# Nanobody Substitutions at a Bacterial Protein Interface

The target is a bacterial CobQ/CobB/MinD/ParA nucleotide binding domain-containing protein.

Target sequence: MSEPIFVAFATQKGGVGKSTLTTLVASYLYYNEGIEILAVDCDHPQHTLDTYRKHDFTVVAENPYLKKLTHSFFQKFKRKLYRILLTPPEDAVQVAKDYIAEGHEPAVVFFDITGTINNRHIVGLLAQMDYIFVPITTETGEMTSSLTFANHVQNKMLTTGNTRLKAVNLVWNKIPSREKTKLCETIDRYAATLGLHSLDTVMVNSTKFAKDGQQVGRTGMFRSTMLPPDKRLMKGTNLEALVSEIRNIIKV

Starting nanobody, numbered sequentially like the target: EVQLVESGGGLVQPGGSLTLSCAASGFTYNLRKMAWYRQAPGKKRELVAYIFSSGSAEYMDSVKGRFTISRDNAKNSVYLQMNSLRAEDTAVYYCAKTLSLDFSGPPDPLDYWGQGTLVTVSS

This is the structural model for those sequences.
Amino acid sequence: MSEPIFVAFATQKGGVGKSTLTTLVASYLYYNEGIEILAVDCDHPQHTLDTYRKHDFTVVAENPYLKKLTHSFFQKFKRKLYRILLTPPEDAVQVAKDYIAEGHEPAVVFFDITGTINNRHIVGLLAQMDYIFVPITTETGEMTSSLTFANHVQNKMLTTGNTRLKAVNLVWNKIPSREKTKLCETIDRYAATLGLHSLDTVMVNSTKFAKDGQQVGRTGMFRSTMLPPDKRLMKGTNLEALVSEIRNIIKV
Amino acid sequence: EVQLVESGGGLVQPGGSLTLSCAASGFTYNLRKMAWYRQAPGKKRELVAYIFSSGSAEYMDSVKGRFTISRDNAKNSVYLQMNSLRAEDTAVYYCAKTLSLDFSGPPDPLDYWGQGTLVTVSS
């Protein structure tokens, strides 16, 4: 068997939807496509993925429809929840290696990384990834931060050839519908002058994450660490396209 | 299953015109960025033009004003109208689903490519 692929969703600033994308992609790969995964929560000390898992347990426990849906799904799926391991960035790769040494065989290990490029532990962790996806939005501060972060990682790690890193890709996220399309294109052209690329898939801004089981008791969940995204809630989100594009890039 | 199929290449006299077509199939996601590359004998493959799904397009300097890239999103088709052709335009032309928008850099290894169509400009 080939070695697991190390994939990071990484940002310098919060607010760009990094942990949401990590959750959506990891959960889709695992629950919908049956690909073995490990998630490593390096968002220290916030630990957003762990918080999502705890929240998801509560939402399911308090909603009879979601309880039934979860039970029905796992009777058919016949595997446990994918693991989310909590760790500071400096220990993240070793924690993943220890998990694998216990006899687990993830095809993909997702690292949810938040931190500044001035932090040696963040830089050291990023250098050990195979693929890095950097969410970017059209809000000026977030956009500038993401471009600076991606450019630094590319110049220090990818182009030097001294690391295992194979690609750094921007992912347009939280885009308010079509009115920002021209801005995304303008920024894509600028990013290209830096040697940076964005994915074809553009993830739109969605209120569906705010409605995960809290508003109406007879709908599934979209962003969940415990369930596949509800098919009806996936409509118009481009999630299936995102997962397909990422699979093509990381070759799983 | 992913497939890019070019057509429309051929022999043409200097100053003549050709229209290249590309049909894309098998993709499960929006092809936001499409491109034409070309490769002359003994040369590296080079980006000629790219187009966003919006219709917004850019061109290498030597073809500006002579070539027009366009697309039909409903048909998943991309076109290259080549006018005022010159001997230096002789190449195999490739349709690509591209990550790269850099005219001076190499193609991205993750790009998808068609098989190419030959354009020969000769008197």

All structures and binding changes here are computed predictions, not measurements.

## 1. L99T

Computed against the starting sequence, L99T is strongly negative for binding. In CDR3, Leu99 rests against target His197 and hydrogen-bonds to it through the backbone. The threonine mutant cannot be placed reliably on the target, perhaps because this position needs a larger, less polar side chain.

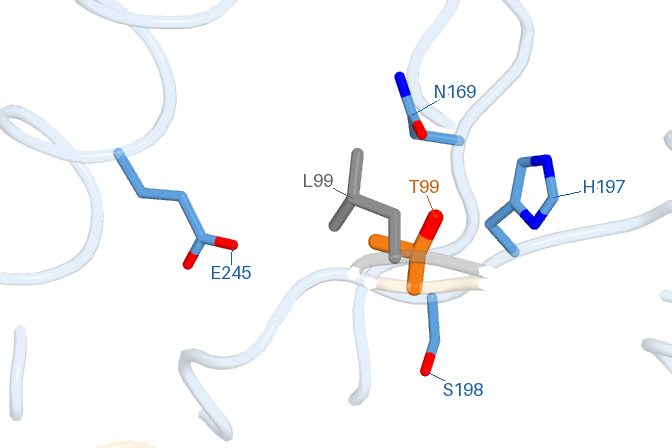
L99T laid onto the earlier design's pose, with the old side chain gray, the new one orange, and target Asn169, His197, Ser198 and Glu245 blue. The close-ups each come from a single predicted structure, whose polar contacts are dashed; the discussion ignores those that don't recur across predictions.

## 2. N30G

For N30G, the predicted verdict is severely destabilizing for binding. Asn30 of CDR1 only grazes target Asp200, so contacts do not explain why the mutant lacks a dependable pose. Glycine may make the loop too flexible.

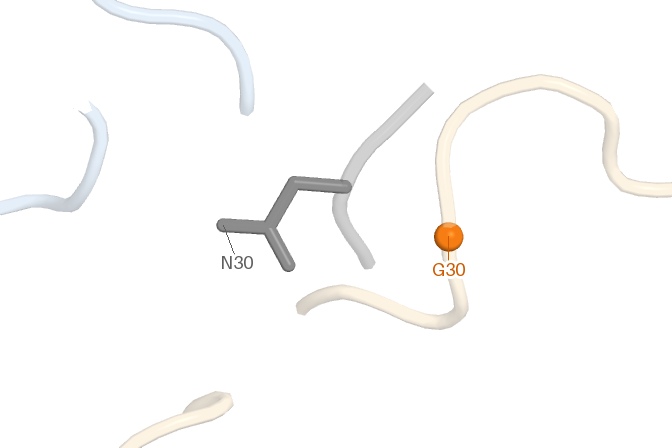
N30G, with no target residue near enough to be drawn.

## 3. E58D

In silico, E58D should raise affinity for the target. Glu58 of CDR2 lies against target Arg189 and forms a salt bridge with it. Aspartate, one methylene shorter, keeps the bridge without the packing and may have less freedom to lose on binding. E58D enters the parent sequence.

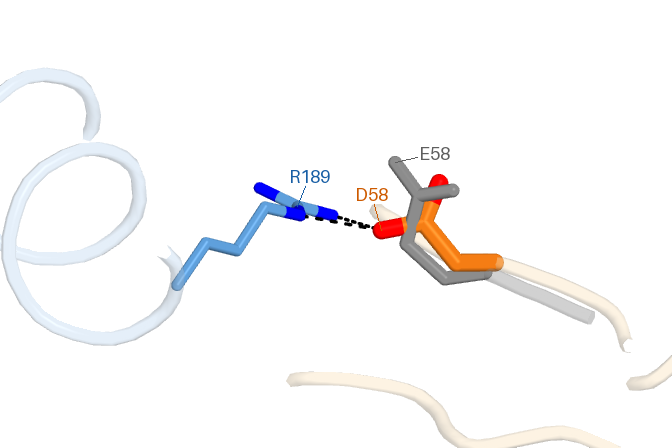
E58D beside target Arg189.

## 4. L31I/L99Y

Against the parent sequence, L31I/L99Y is predicted to make a better binder. CDR1 position 31 only brushes target Asp200 with either side chain. Leu99 scarcely reaches target His197 in this parent, whereas Tyr99 packs against target His197, Leu199 and Ile249 and hydrogen-bonds to Glu245. Binder Leu110 also gains contact with target Ile249.

A ring tipped with a hydroxyl plausibly suits this partly nonpolar, partly charged patch, although neither substitution is tested alone. Both carry forward.

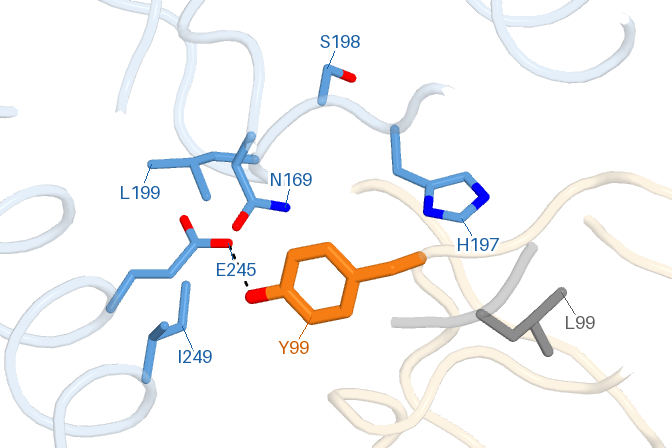
L99Y among target His197, Leu199, Glu245 and Ile249.

## 5. R32K

R32K is worth a look because it is predicted to impair binding greatly. Arg32 of CDR1 forms a salt bridge with target Asp188, hydrogen-bonds to Ser198 and the backbone of Leu199 and Asp200, and leans on Asp200 and Val202.

Lysine keeps the bridge but loses Val202 and the bond to the Asp200 backbone, while binder Lys33 loses its hydrogen bonds to the same target loop. Charge alone seems insufficient: arginine's branched guanidinium can reach more partners at once.

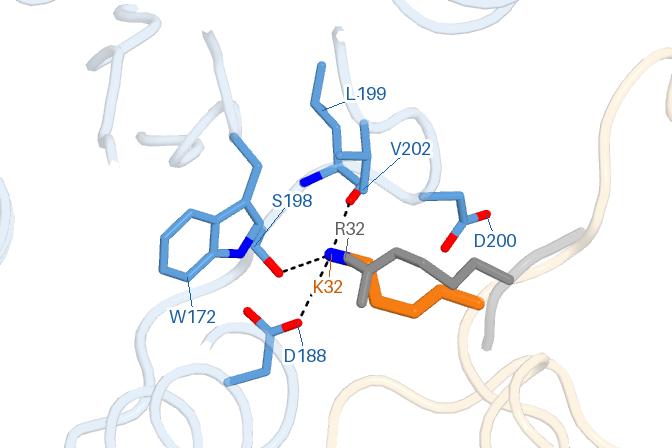
R32K with target Asp188, Ser198, Leu199, Asp200 and Val202.

## 6. R32Y

Compared with the parent sequence, R32Y computes as strongly negative for binding. No trustworthy arrangement of the complex emerges. Tyrosine has bulk but no positive charge, and probably cannot link target Asp188 to the Ser198–Asp200 loop as arginine does.

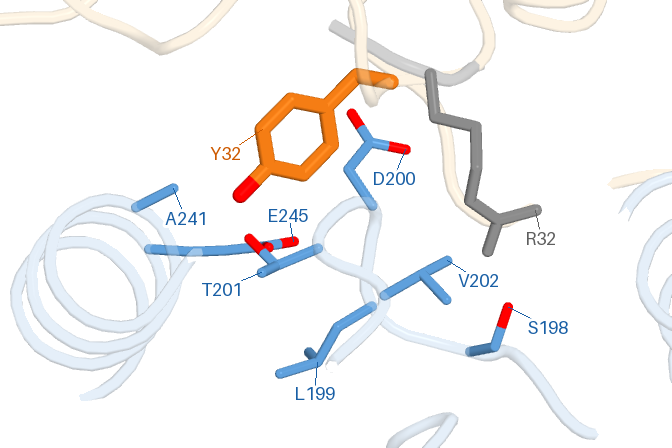
R32Y laid onto the earlier design's pose, near target Ser198, Leu199, Asp200 and Val202.

## 7. Y29S

The modelled verdict on Y29S is roughly neutral for binding. Tyr29 of CDR1 lies against target Ala241 and Glu245, while serine merely skims Ala241. Binder Lys97 also loses its salt bridges to target Asp200 and Glu245. The contacts do not explain why these losses cost so little. The parent sequence keeps Tyr29.

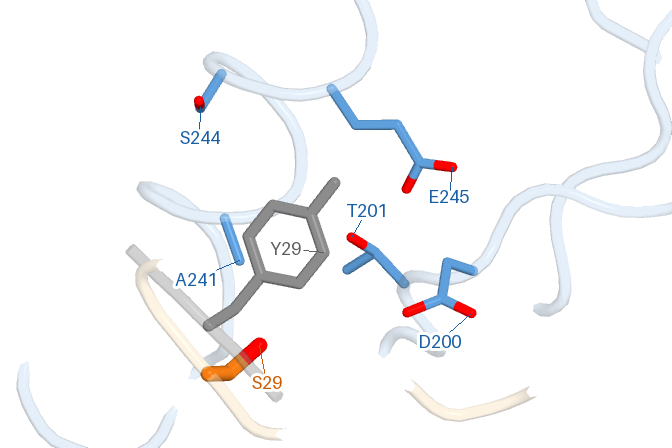
Y29S near target Asp200, Ala241, Ser244 and Glu245.

## 8. L101W

In silico, L101W should lower affinity sharply. Leu101 of CDR3 sits against Asp188 on a target helix, and with tryptophan the binder's position becomes uncertain. The large, rigid indole may not fit there.

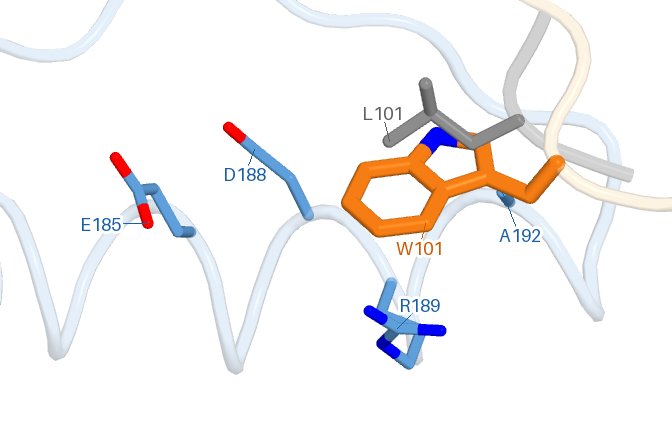
L101W beside target Glu185, Asp188, Arg189 and Ala192.

## 9. F52L

Against the parent sequence, F52L is predicted to make a far poorer binder. Phe52 of CDR2 spans Glu185, Asp188 and Arg189 on the target helix, but leucine reaches only Glu185. Binder Ser53 and Ser54 gain backbone hydrogen bonds to that glutamate, yet binder Asp58 loses its salt bridge, and Arg32 and Lys33 lose their backbone bonds to target Asp200. The broad ring may help seat both binder loops.

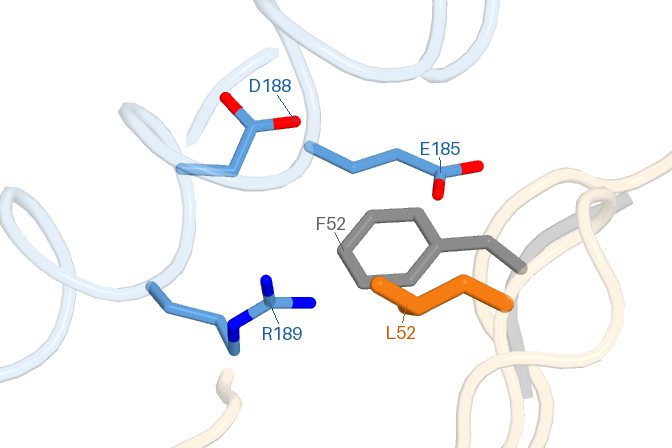
F52L facing target Glu185, Asp188 and Arg189.

## 10. R32K/F52Y

R32K/F52Y merits attention because it is expected to impair binding severely. It alters both the CDR1 hydrogen-bond network and the CDR2 ring on the target helix, and its pose is too uncertain to interpret. R32K alone is already very costly, so this mutant says little about Tyr52.

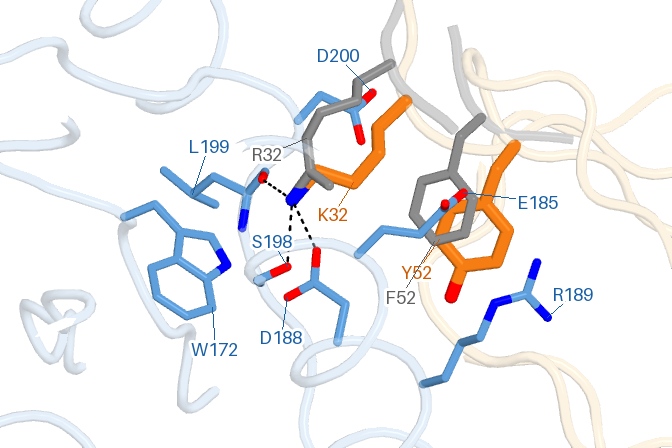
R32K/F52Y with target Glu185, Asp188, Arg189, Ser198 and Asp200.

## 11. D108S

Computed against the parent sequence, D108S is strongly positive for binding. Asp108 of CDR3 hydrogen-bonds to target His197, whereas serine makes no lasting contact, and binder Lys97 stops packing against target Asp200. Contacts therefore do not explain the gain. Removing a charge may reduce the cost of shedding water, or ease repulsion from the target's acidic residues. D108S joins the parent sequence.

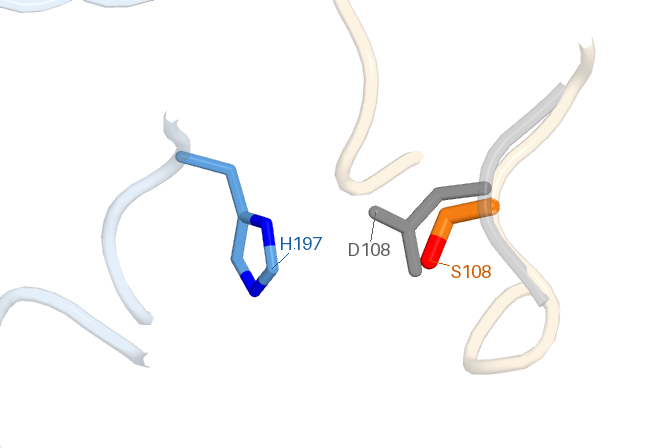
D108S near target His197.

## 12. K97H

For K97H, the predicted verdict is heavily destabilizing for binding. Lys97 of CDR3 forms a salt bridge with target Asp200, which the shorter, mostly neutral histidine replaces with a hydrogen bond and packing. Lysine's charge and reach may matter, but Y29S loses the same bridge at little cost, so the bridge is unlikely to be the whole explanation.

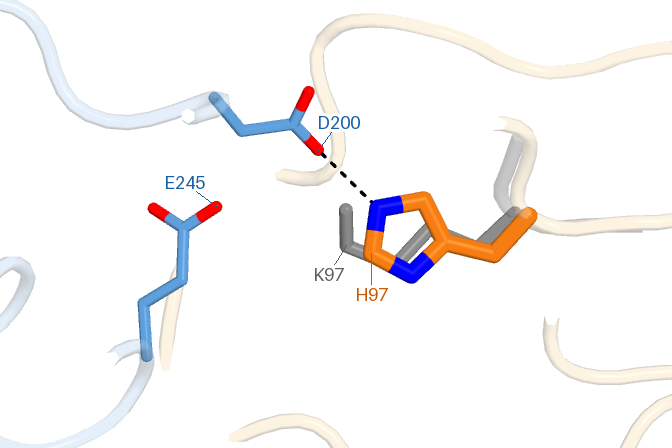
K97H with target Asp200 and Glu245.

## 13. L110F

In silico, L110F should lower affinity for the target. Leu110 of CDR3 nestles against target Ala167 and Ile249, and phenylalanine keeps both while adding Tyr131. Elsewhere, binder Lys33, Lys97 and Tyr112 gain contacts, but Thr28 and Tyr29 lose theirs with the target helix at Ser244 and Glu245. The larger ring may shift the binder unfavorably, and Leu110 stays.

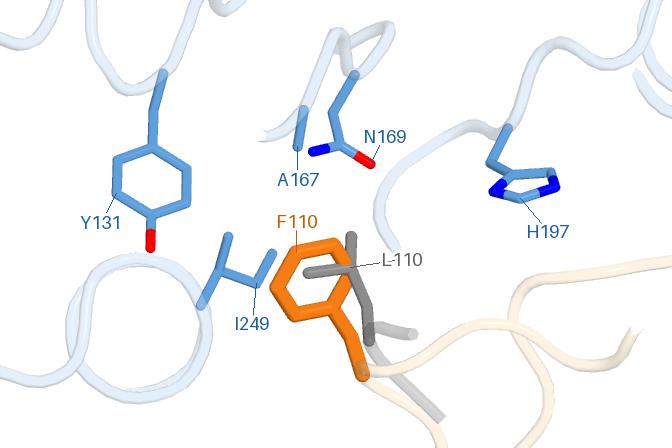
L110F among target Tyr131, Ala167 and Ile249.

## 14. R32K/S54V

Against the parent sequence, R32K/S54V is predicted to leave a much poorer binder. Ser54 of CDR2 hydrogen-bonds to target Glu185, which valine's side chain cannot do. No reliable complex is obtained, and with binder Arg32 also replaced, the effect of S54V cannot be separated.

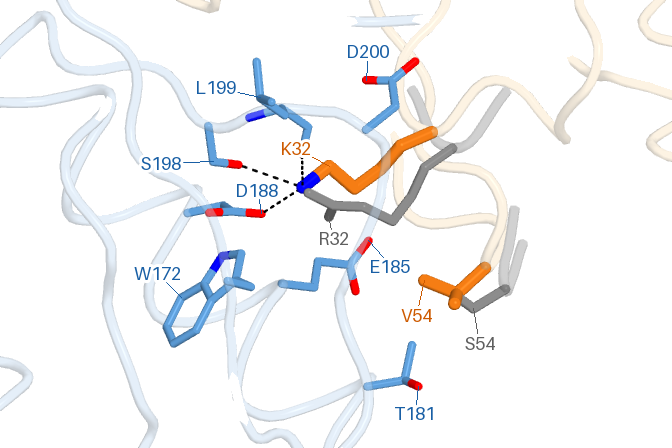
R32K/S54V with target Glu185, Asp188, Ser198 and Asp200.

## 15. D58I

D58I is instructive because it is predicted to impair binding greatly. Binder Asp58 pairs with target Arg189, while isoleucine offers that charge only a branched hydrocarbon, and the mutant has no well-defined placement. Together with E58D, this suggests a preference for an acid, ideally a short one.

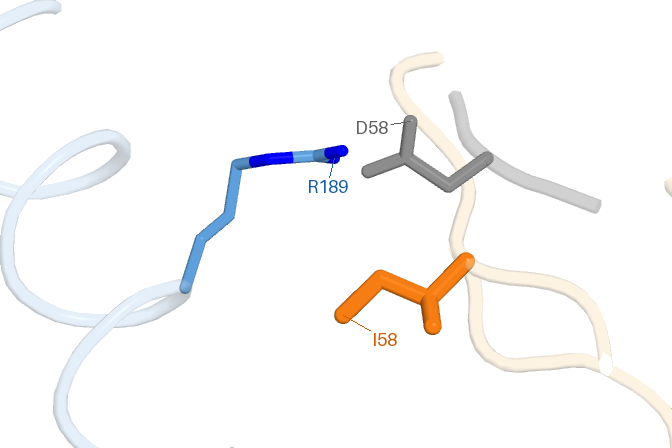
D58I beside target Arg189.

## 16. F52Y/L110E

Relative to the parent sequence, F52Y/L110E computes as negative for binding. Binder Tyr52 still touches target Glu185 but trades packing against Asp188 and Arg189 for a hydrogen bond to Asp188. Binder Glu110 retains target Ala167 and Ile249 and adds hydrogen bonds to Asn169 and His197. The new bonds may not repay the lost packing or the cost of a charge beside nonpolar residues. Either substitution could be responsible, and neither is kept.

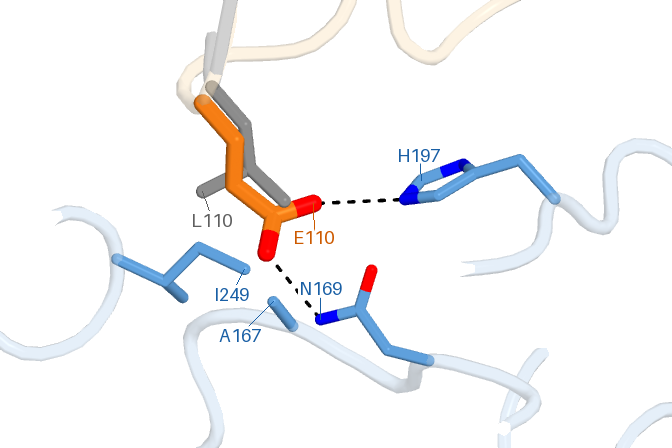
L110E among target Ala167, Asn169, His197 and Ile249.

## What the target wants

The best-ranked design is mutant 11, which carries L31I/E58D/L99Y/D108S. Its interface is confidently modelled, and it is predicted to bind far better than the start.

Final sequence: EVQLVESGGGLVQPGGSLTLSCAASGFTYNIRKMAWYRQAPGKKRELVAYIFSSGSADYMDSVKGRFTISRDNAKNSVYLQMNSLRAEDTAVYYCAKTYSLDFSGPPSPLDYWGQGTLVTVSS

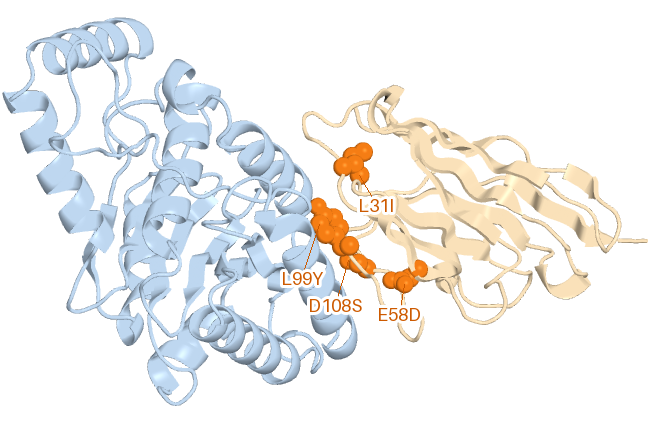
The whole final complex, with the target pale blue, the binder pale orange and the side chains that differ from the start as orange spheres.

The predictions favor arginine at binder position 32, tying target Asp188 to the Ser198–Asp200 loop, and lysine at 97, facing target Asp200. Along the target's Glu185–Arg189 helix, they favor the binder's flat Phe52, short acidic Asp58 and moderately sized Leu101. Around target His197 and Ile249, they favor binder Tyr99, tested only alongside Ile31, with aliphatic Leu110 and small, uncharged Ser108.

Binder position 29 tolerates serine, but the predictions argue against glycine at 30, lysine or tyrosine at 32, leucine at 52, isoleucine at 58, histidine at 97, threonine at 99, and bulky aromatics at 101 or 110. Extra contacts alone do not ensure better predicted binding, so each substitution needs judging across the whole interface.